Scientist: How does a minibinder grip a site that mixes exposed strand edges, hydrophobic patches and many acidic side chains?

Colleague: It has to satisfy backbone hydrogen bonds, cover nonpolar surface and accommodate charge all at once. Our target is a CopG family transcriptional regulator from Euryarchaeota. The structures and all effects on binding are computed predictions, not measurements.

Scientist: Here are the sequences.

Target: MTSVSSIEEKNPQPKAVGTKITSRENEEIQNLIDAGIYLSFSDFIREAIRDKLKAVKVINLRDINYDTAKKEILGYYRSYSEAYDYEVADDLELDYEFVCQVLEELESEGRLGLIE

Starting binder: SNNPNAEFIRKRLTLKQLEAQHKEVTAKIAATKAAKARVENALLAGEGGSKEELRARLQELKATLDALEHDRLMLEQQLPWARRKVAEGGESSQ

Predicted starting complex, target first:
């Protein structure tokens, strides 16, 4: 049983947010919609939000202690018996170097093999 | 050295592989951006095939670019660690 993906709690409902834009911004966005580059104002706004969140993704890494990380990394490998170390870091939202430190310990303990 | 009978397997790219893949993905991003710009320009100018086909192509290129940029991010997280490991191993790679 996977720890994170097995949680059956409901996702929060999407939130509606709004702001005012200038007449020039409205015109420029409408021109892009008319050309078909974006489908709607909502399409433009969602893509802009997604792009901004993607730009700050590395800042949102989890701050967990070594022992918790070690448990989660072992749990990951119980679910995916082979995995690239960057996949583990990406999926668990942990710093890559921190993950590598844990993995080296697990390898020294004989609990993981390594393939390059 | 590797333990081929280990129950769980860490897979890791070598520095050479990371550098080669980073170069390749960077080139693919540039090519995809150029293709995307050409479709955008065709839409703005009212040129090319049907607008419906151009819009579908644009969405495909956007999705391709997102995937490639994610791939590049993953490689860029690995490169500093891989470079440090080679440097810590001394001049063994020379």
């Amino acid at each position: 049983m996977t720890s994170v993906s097995s949680i059956e709690e409901k996702n929060p409902q999407p939130k509606a947010v709004g702001t005012k834009i200038t007449s020039r911004e409205n015109e420029e966005i409408q021109n892009l919609i008319d050309a078909g580059i974006y489908l709607s104002f909502s399409d433009f706004i969602r893509e802009a939000i997604r792009d901004k969140l993607k730009a700050v993704k590395v800042i949102n890494l989890r701050d967990i202690n070594y022992d918790t990380a070690k448990k989660e990394i072992l749990g990951y490998y119980r679910s995916y018996s082979e995995a690239y170390d960057y996949e583990v870091a990406d999926d668990l939202e942990l710093d890559y170097e921190f993950v590598c430190q844990v993995l080296e310990e697990l390898e020294s303990e004989g609990r993981l093999g390594l393939i390059e | 050295s590797n333990n081929p009978n280990a129950e769980f397997i860490r897979k890791r790219l070598t520095l050479k592989q990371l550098e080669a893949q980073h170069k390749e993905v960077t080139a693919k991003i540039a090519a995809t951006k150029a293709a995307k710009a050409r479709v955008e320009n065709a839409l703005l100018a009212g040129e090319g095939g049907s607008k419906e086909e151009l819009r579908a192509r644009l969405q495909e290129l956007k999705a391709t670019l997102d995937a490639l940029e994610h791939d590049r991010l993953m490689l860029e997280q690995q490169l500093p660690w891989a470079r440090r490991k080679v440097a810590e191993g001394g001049e063994s790679s020379q």

Colleague: That binder is our first template. Its strand, residues 9 to 11, pairs with target backbone on both sides, around A83 and I115. Its first helix rests against target I37, and its second runs past target K54, D90 and Y96.

Scientist: What does L58I do in the second helix?

Colleague: The modelled interface is essentially unchanged. Isoleucine packs against target I37 just as leucine does, so either shape seems acceptable. We keep the template.

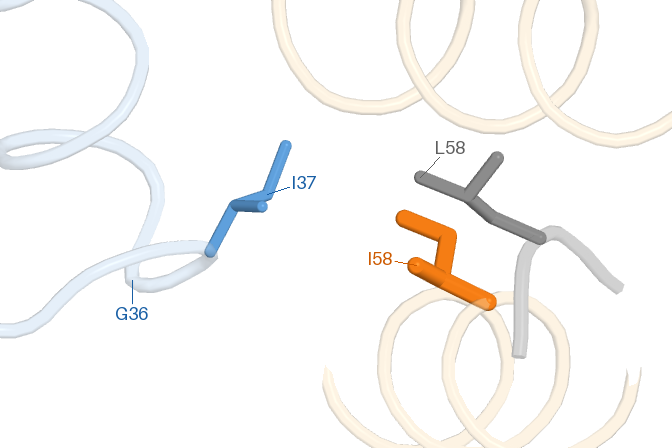
L58I near target G36 and I37, with the old side chain gray, the new one orange and target residues blue. The close-ups each come from a single predicted structure, whose polar contacts are dashed; the text goes by what most predictions agree on, which may be fewer bonds.

Scientist: And the mutant F8M+R12L+L58I+M74L?

Colleague: The modelled interface deteriorates sharply, and the binder has no reliable pose. In the template, F8 lies against target Y77, R78 and S81, R12 forms a salt bridge with target E116, and M74 touches target D90. L58I is tolerated alone, which casts suspicion on the others, but I can't single one out.

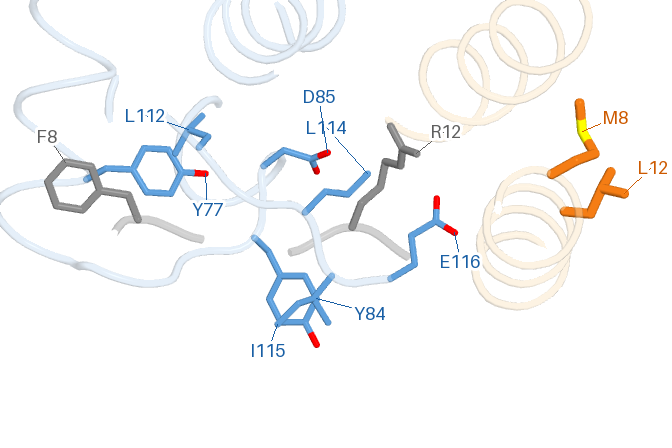
R12L and F8M, laid onto the template's pose, near target Y77, D85 and E116.

Scientist: What about N2I, near the binder's N-terminus?

Colleague: It makes no real difference to the modelled interface. Neither side chain holds a steady contact with the target, so N2 stays.

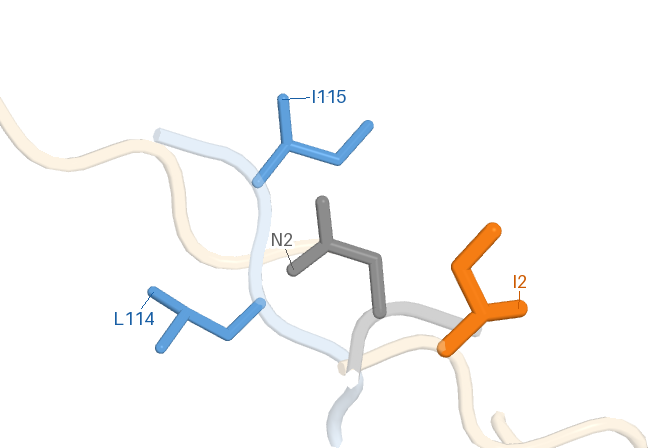
N2I with target L114 and I115.

Scientist: Does I9M in the strand matter?

Colleague: The modelled interface holds level. Methionine keeps the backbone hydrogen bonds to target S81 and A83 and the packing around E82 and I115. It also reaches target L114, without evident benefit, and isn't adopted.

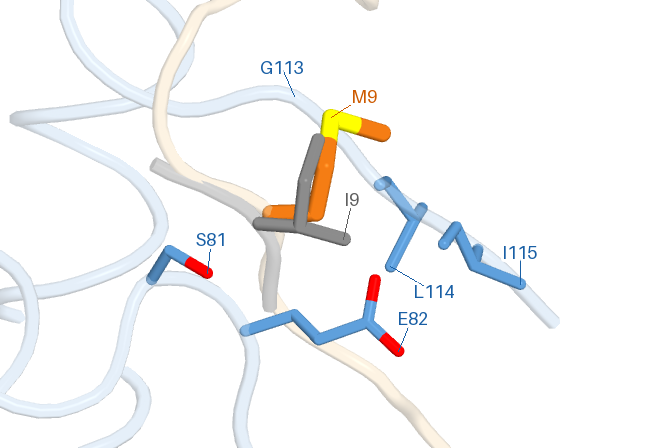
I9M among target S81, E82, L114 and I115.

Scientist: How does I9K+L43V+L44W+R55K fare?

Colleague: The modelled interface comes out about the same. K9 preserves the strand pairing, which suggests that backbone matters more there than side chain. The other edited residues lose their hold on target A35, G36 and I37, so that patch may contribute little, unless small gains elsewhere compensate. The template stands.

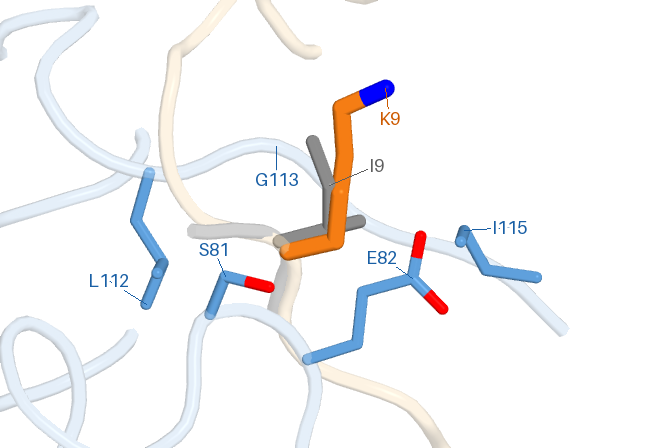
I9K beside target S81, E82 and I115.

Scientist: What happens with R10W, in the middle of the strand?

Colleague: The modelled interface improves. Arginine forms salt bridges with target D85 and E107 and lies against L103 and L114. Tryptophan gives up those bridges but hydrogen-bonds to D85, keeps the backbone pairing, and extends the packing to target E104, E107 and L112. Its broad ring probably covers this partly hydrophobic pocket better while still offering a hydrogen-bond donor. This mutant becomes the template.

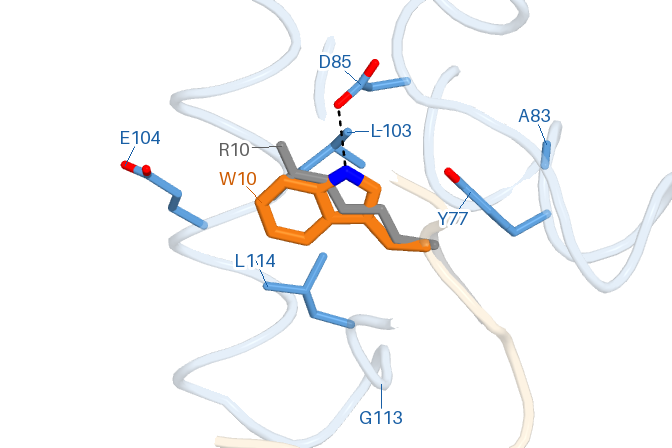
R10W with target D85, L103, E104 and L114.

Scientist: And F8T, just before the strand?

Colleague: With that edit the modelled interface deteriorates. Here phenylalanine spreads across target L74, Y77, R78, S81 and L112. Threonine retains the backbone bond to target G113 but packs only against Y77 and L112. A small polar side chain likely covers this surface poorly, so F8 remains.

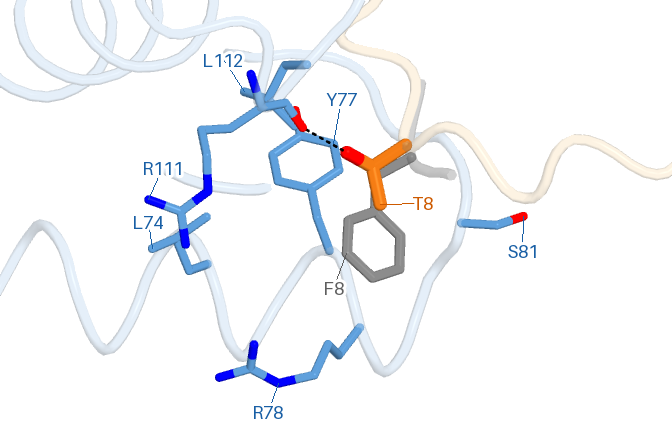
F8T facing target L74, Y77, R78 and L112.

Scientist: What of F8V+L44W+K62F+E91W?

Colleague: There's no appreciable change in the modelled interface, or any in the template. V8 touches target Y77, S81 and L112. Valine is about threonine's size, so nonpolar character may matter more than a ring, though the accompanying edits blur the comparison. F62 trades a salt bridge with target E47 for contact with target P14, and neither new tryptophan settles on the target.

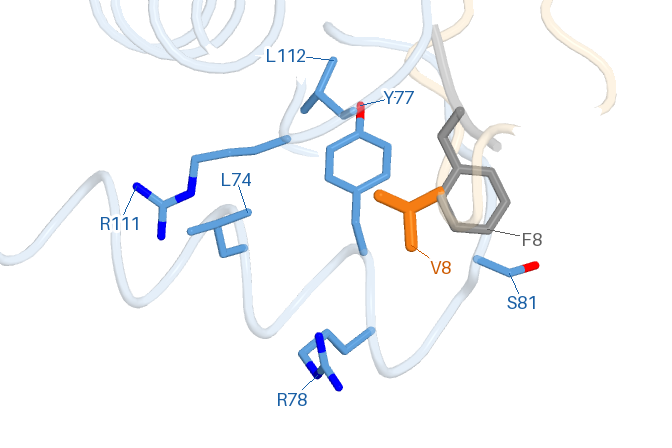
F8V near target Y77, S81 and L112.

Scientist: Does N2S have an effect?

Colleague: The modelled interface stays much as it is. Asparagine only grazes target L114 and I115, and serine grazes L114, so there is little at stake. We leave it out.

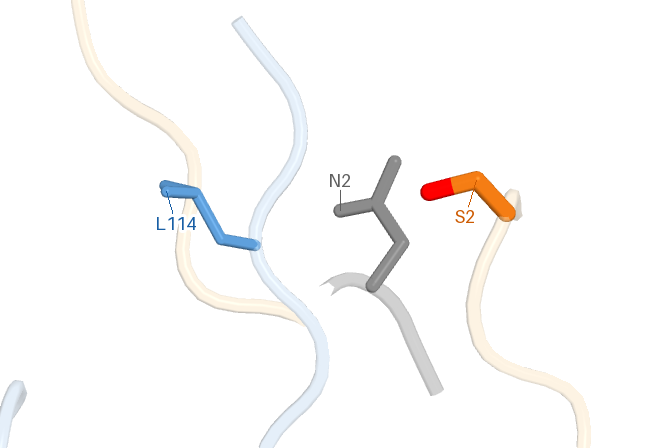
N2S near target L114, with the old binder laid onto the new pose.

Scientist: And E91A, in the C-terminal tail?

Colleague: That leaves the modelled interface about level. Neither residue engages the target steadily, and removing this charge offers no reason to switch templates.

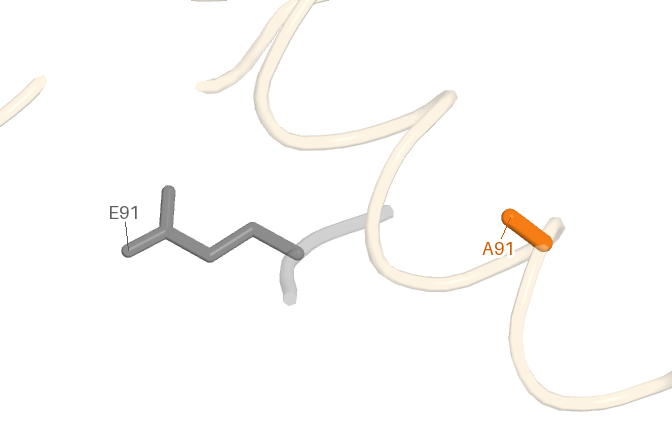
E91A, with the old binder laid onto the new pose and no target residue close enough to draw.

Scientist: What comes of E40I+L43M+W81Y+E91M?

Colleague: Together they improve the modelled interface. In the second helix, Y81 keeps tryptophan's packing against target Y96 and C100, loses that against E97, and adds a hydrogen bond to target E104. In the first helix, M43 reaches target G36 as well as I37, while I40 only brushes I37. M91 skims target E116. The tyrosine hydroxyl is a plausible contributor, but no edit is tested alone. All four enter the template.

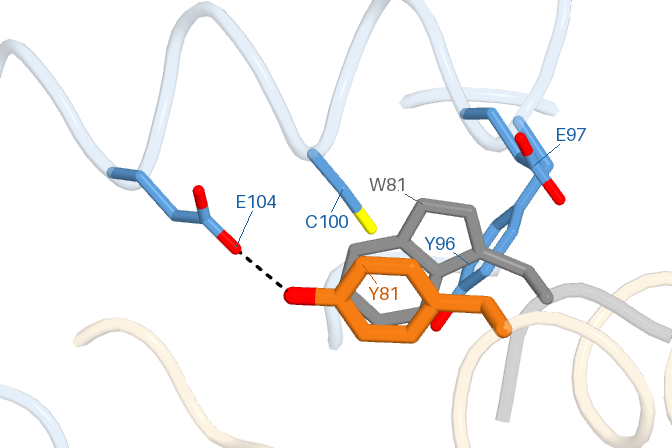
W81Y with target Y96, E97, C100 and E104.

Scientist: How about G90E in the tail?

Colleague: The modelled interface barely shifts. Like glycine, glutamate finds no lasting partner on the target, so we keep G90.

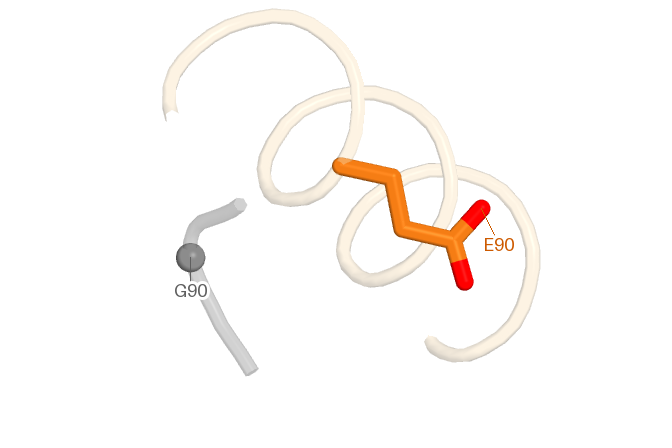
G90E, with the old binder laid onto the new pose and no target residue close enough to draw.

Scientist: And R72Q in the second helix?

Colleague: Again the modelled interface is comparable. Neither side chain makes steady contact, so this positive charge appears dispensable for the predicted binding. The template is retained.

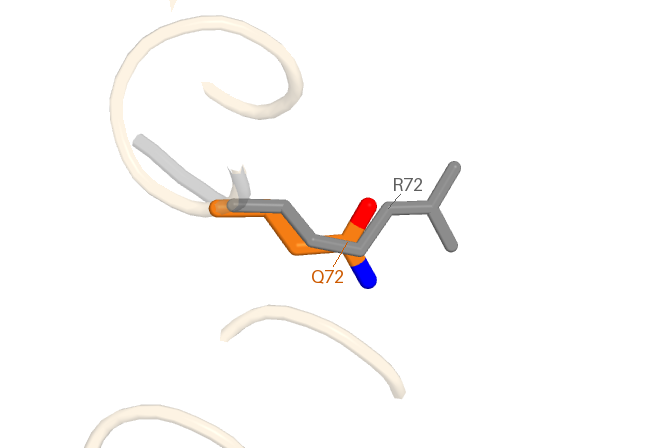
R72Q, with no target residue close enough to draw.

Scientist: Where does F8G+K36I+Y81F+M91E lead?

Colleague: The modelled interface deteriorates, and we discard the mutant. G8 keeps the backbone bond to target G113 but has no side chain to cover Y77, R78 and S81. F81 still packs against target Y96 and C100, and gains E97, but lacks the hydroxyl that bonds to E104. Either loss could matter. Position 36 stays clear of the target, and E91 loses methionine's faint touch.

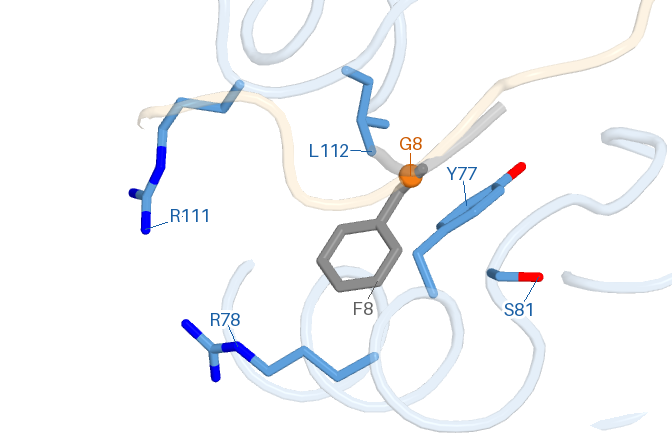
F8G opposite target Y77, R78 and S81.

Scientist: What about S1E+I9P+Q59R+Y81R?

Colleague: In this mutant the modelled interface deteriorates. Proline has no backbone NH, and position 9 swaps its hydrogen bonds with target S81 and A83 for a backbone bond to E82. Neighbouring W10 also loses its bond to target D85. R81 gives up target Y96 but forms salt bridges with E97 and E104, R59 bridges to target D43, and E1 has no steady partner. I suspect the disturbed strand, since methionine and lysine both preserve the pairing, but the edits aren't separated. None is kept.

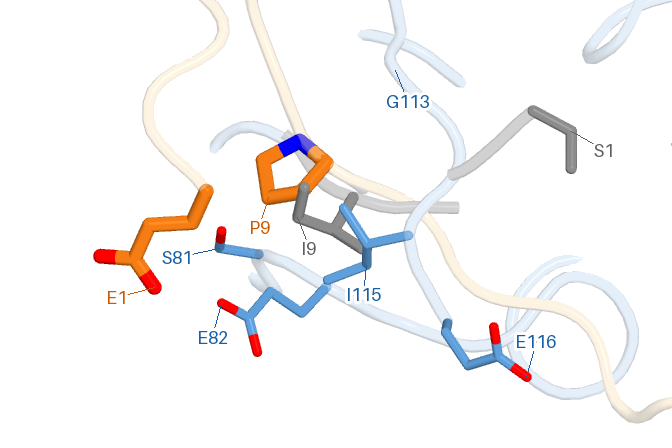
I9P and S1E with target S81, E82, I115 and E116.

Scientist: And A20S in the first helix?

Colleague: The modelled interface is effectively the same. Alanine makes no steady target contact, and adding a hydroxyl creates none, so A20 stays.

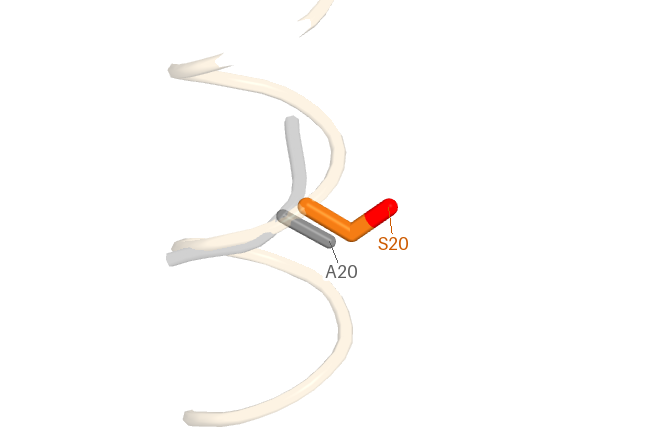
A20S, with no target residue close enough to draw.

Scientist: Which design is best overall?

Colleague: The template carrying R10W+E40I+L43M+W81Y+E91M. Its modelled interface is confidently predicted and greatly improved over the start.

Final binder: SNNPNAEFIWKRLTLKQLEAQHKEVTAKIAATKAAKARVINAMLAGEGGSKEELRARLQELKATLDALEHDRLMLEQQLPYARRKVAEGGMSSQ

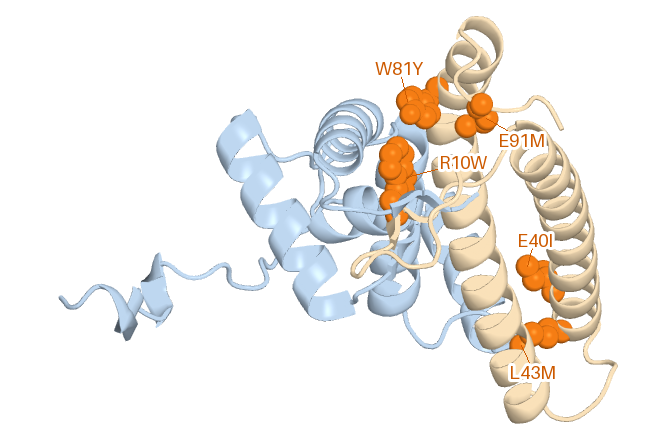
The final complex, with the target pale blue, the binder pale orange and side chains that differ from the start as orange spheres.

Scientist: So what does this target want from a binder?

Colleague: The predictions favor an intact strand at binder positions 9 to 11, paired with target backbone on both sides. Position 9 accepts isoleucine, methionine or lysine. Position 10 gives the clearest lesson, preferring tryptophan to arginine for covering target L103 and L114 while bonding to D85. Position 8 appears to need a nonpolar side chain against target Y77.

Along the second helix, the best design has tyrosine at 81, packing on target Y96 and C100 and bonding to E104, though its individual contribution is uncertain. Binder R12, R84 and K85 pair with target E116, E97 and E104, respectively, but none is tested alone. The contacts around target I37 seem more forgiving.

The predictions argue against threonine at 8 and, less directly, glycine at 8 or proline at 9. Single edits at 2, 20, 72, 90 and 91 gain nothing, and extra salt bridges are no guarantee of stronger predicted binding, even on this acidic surface.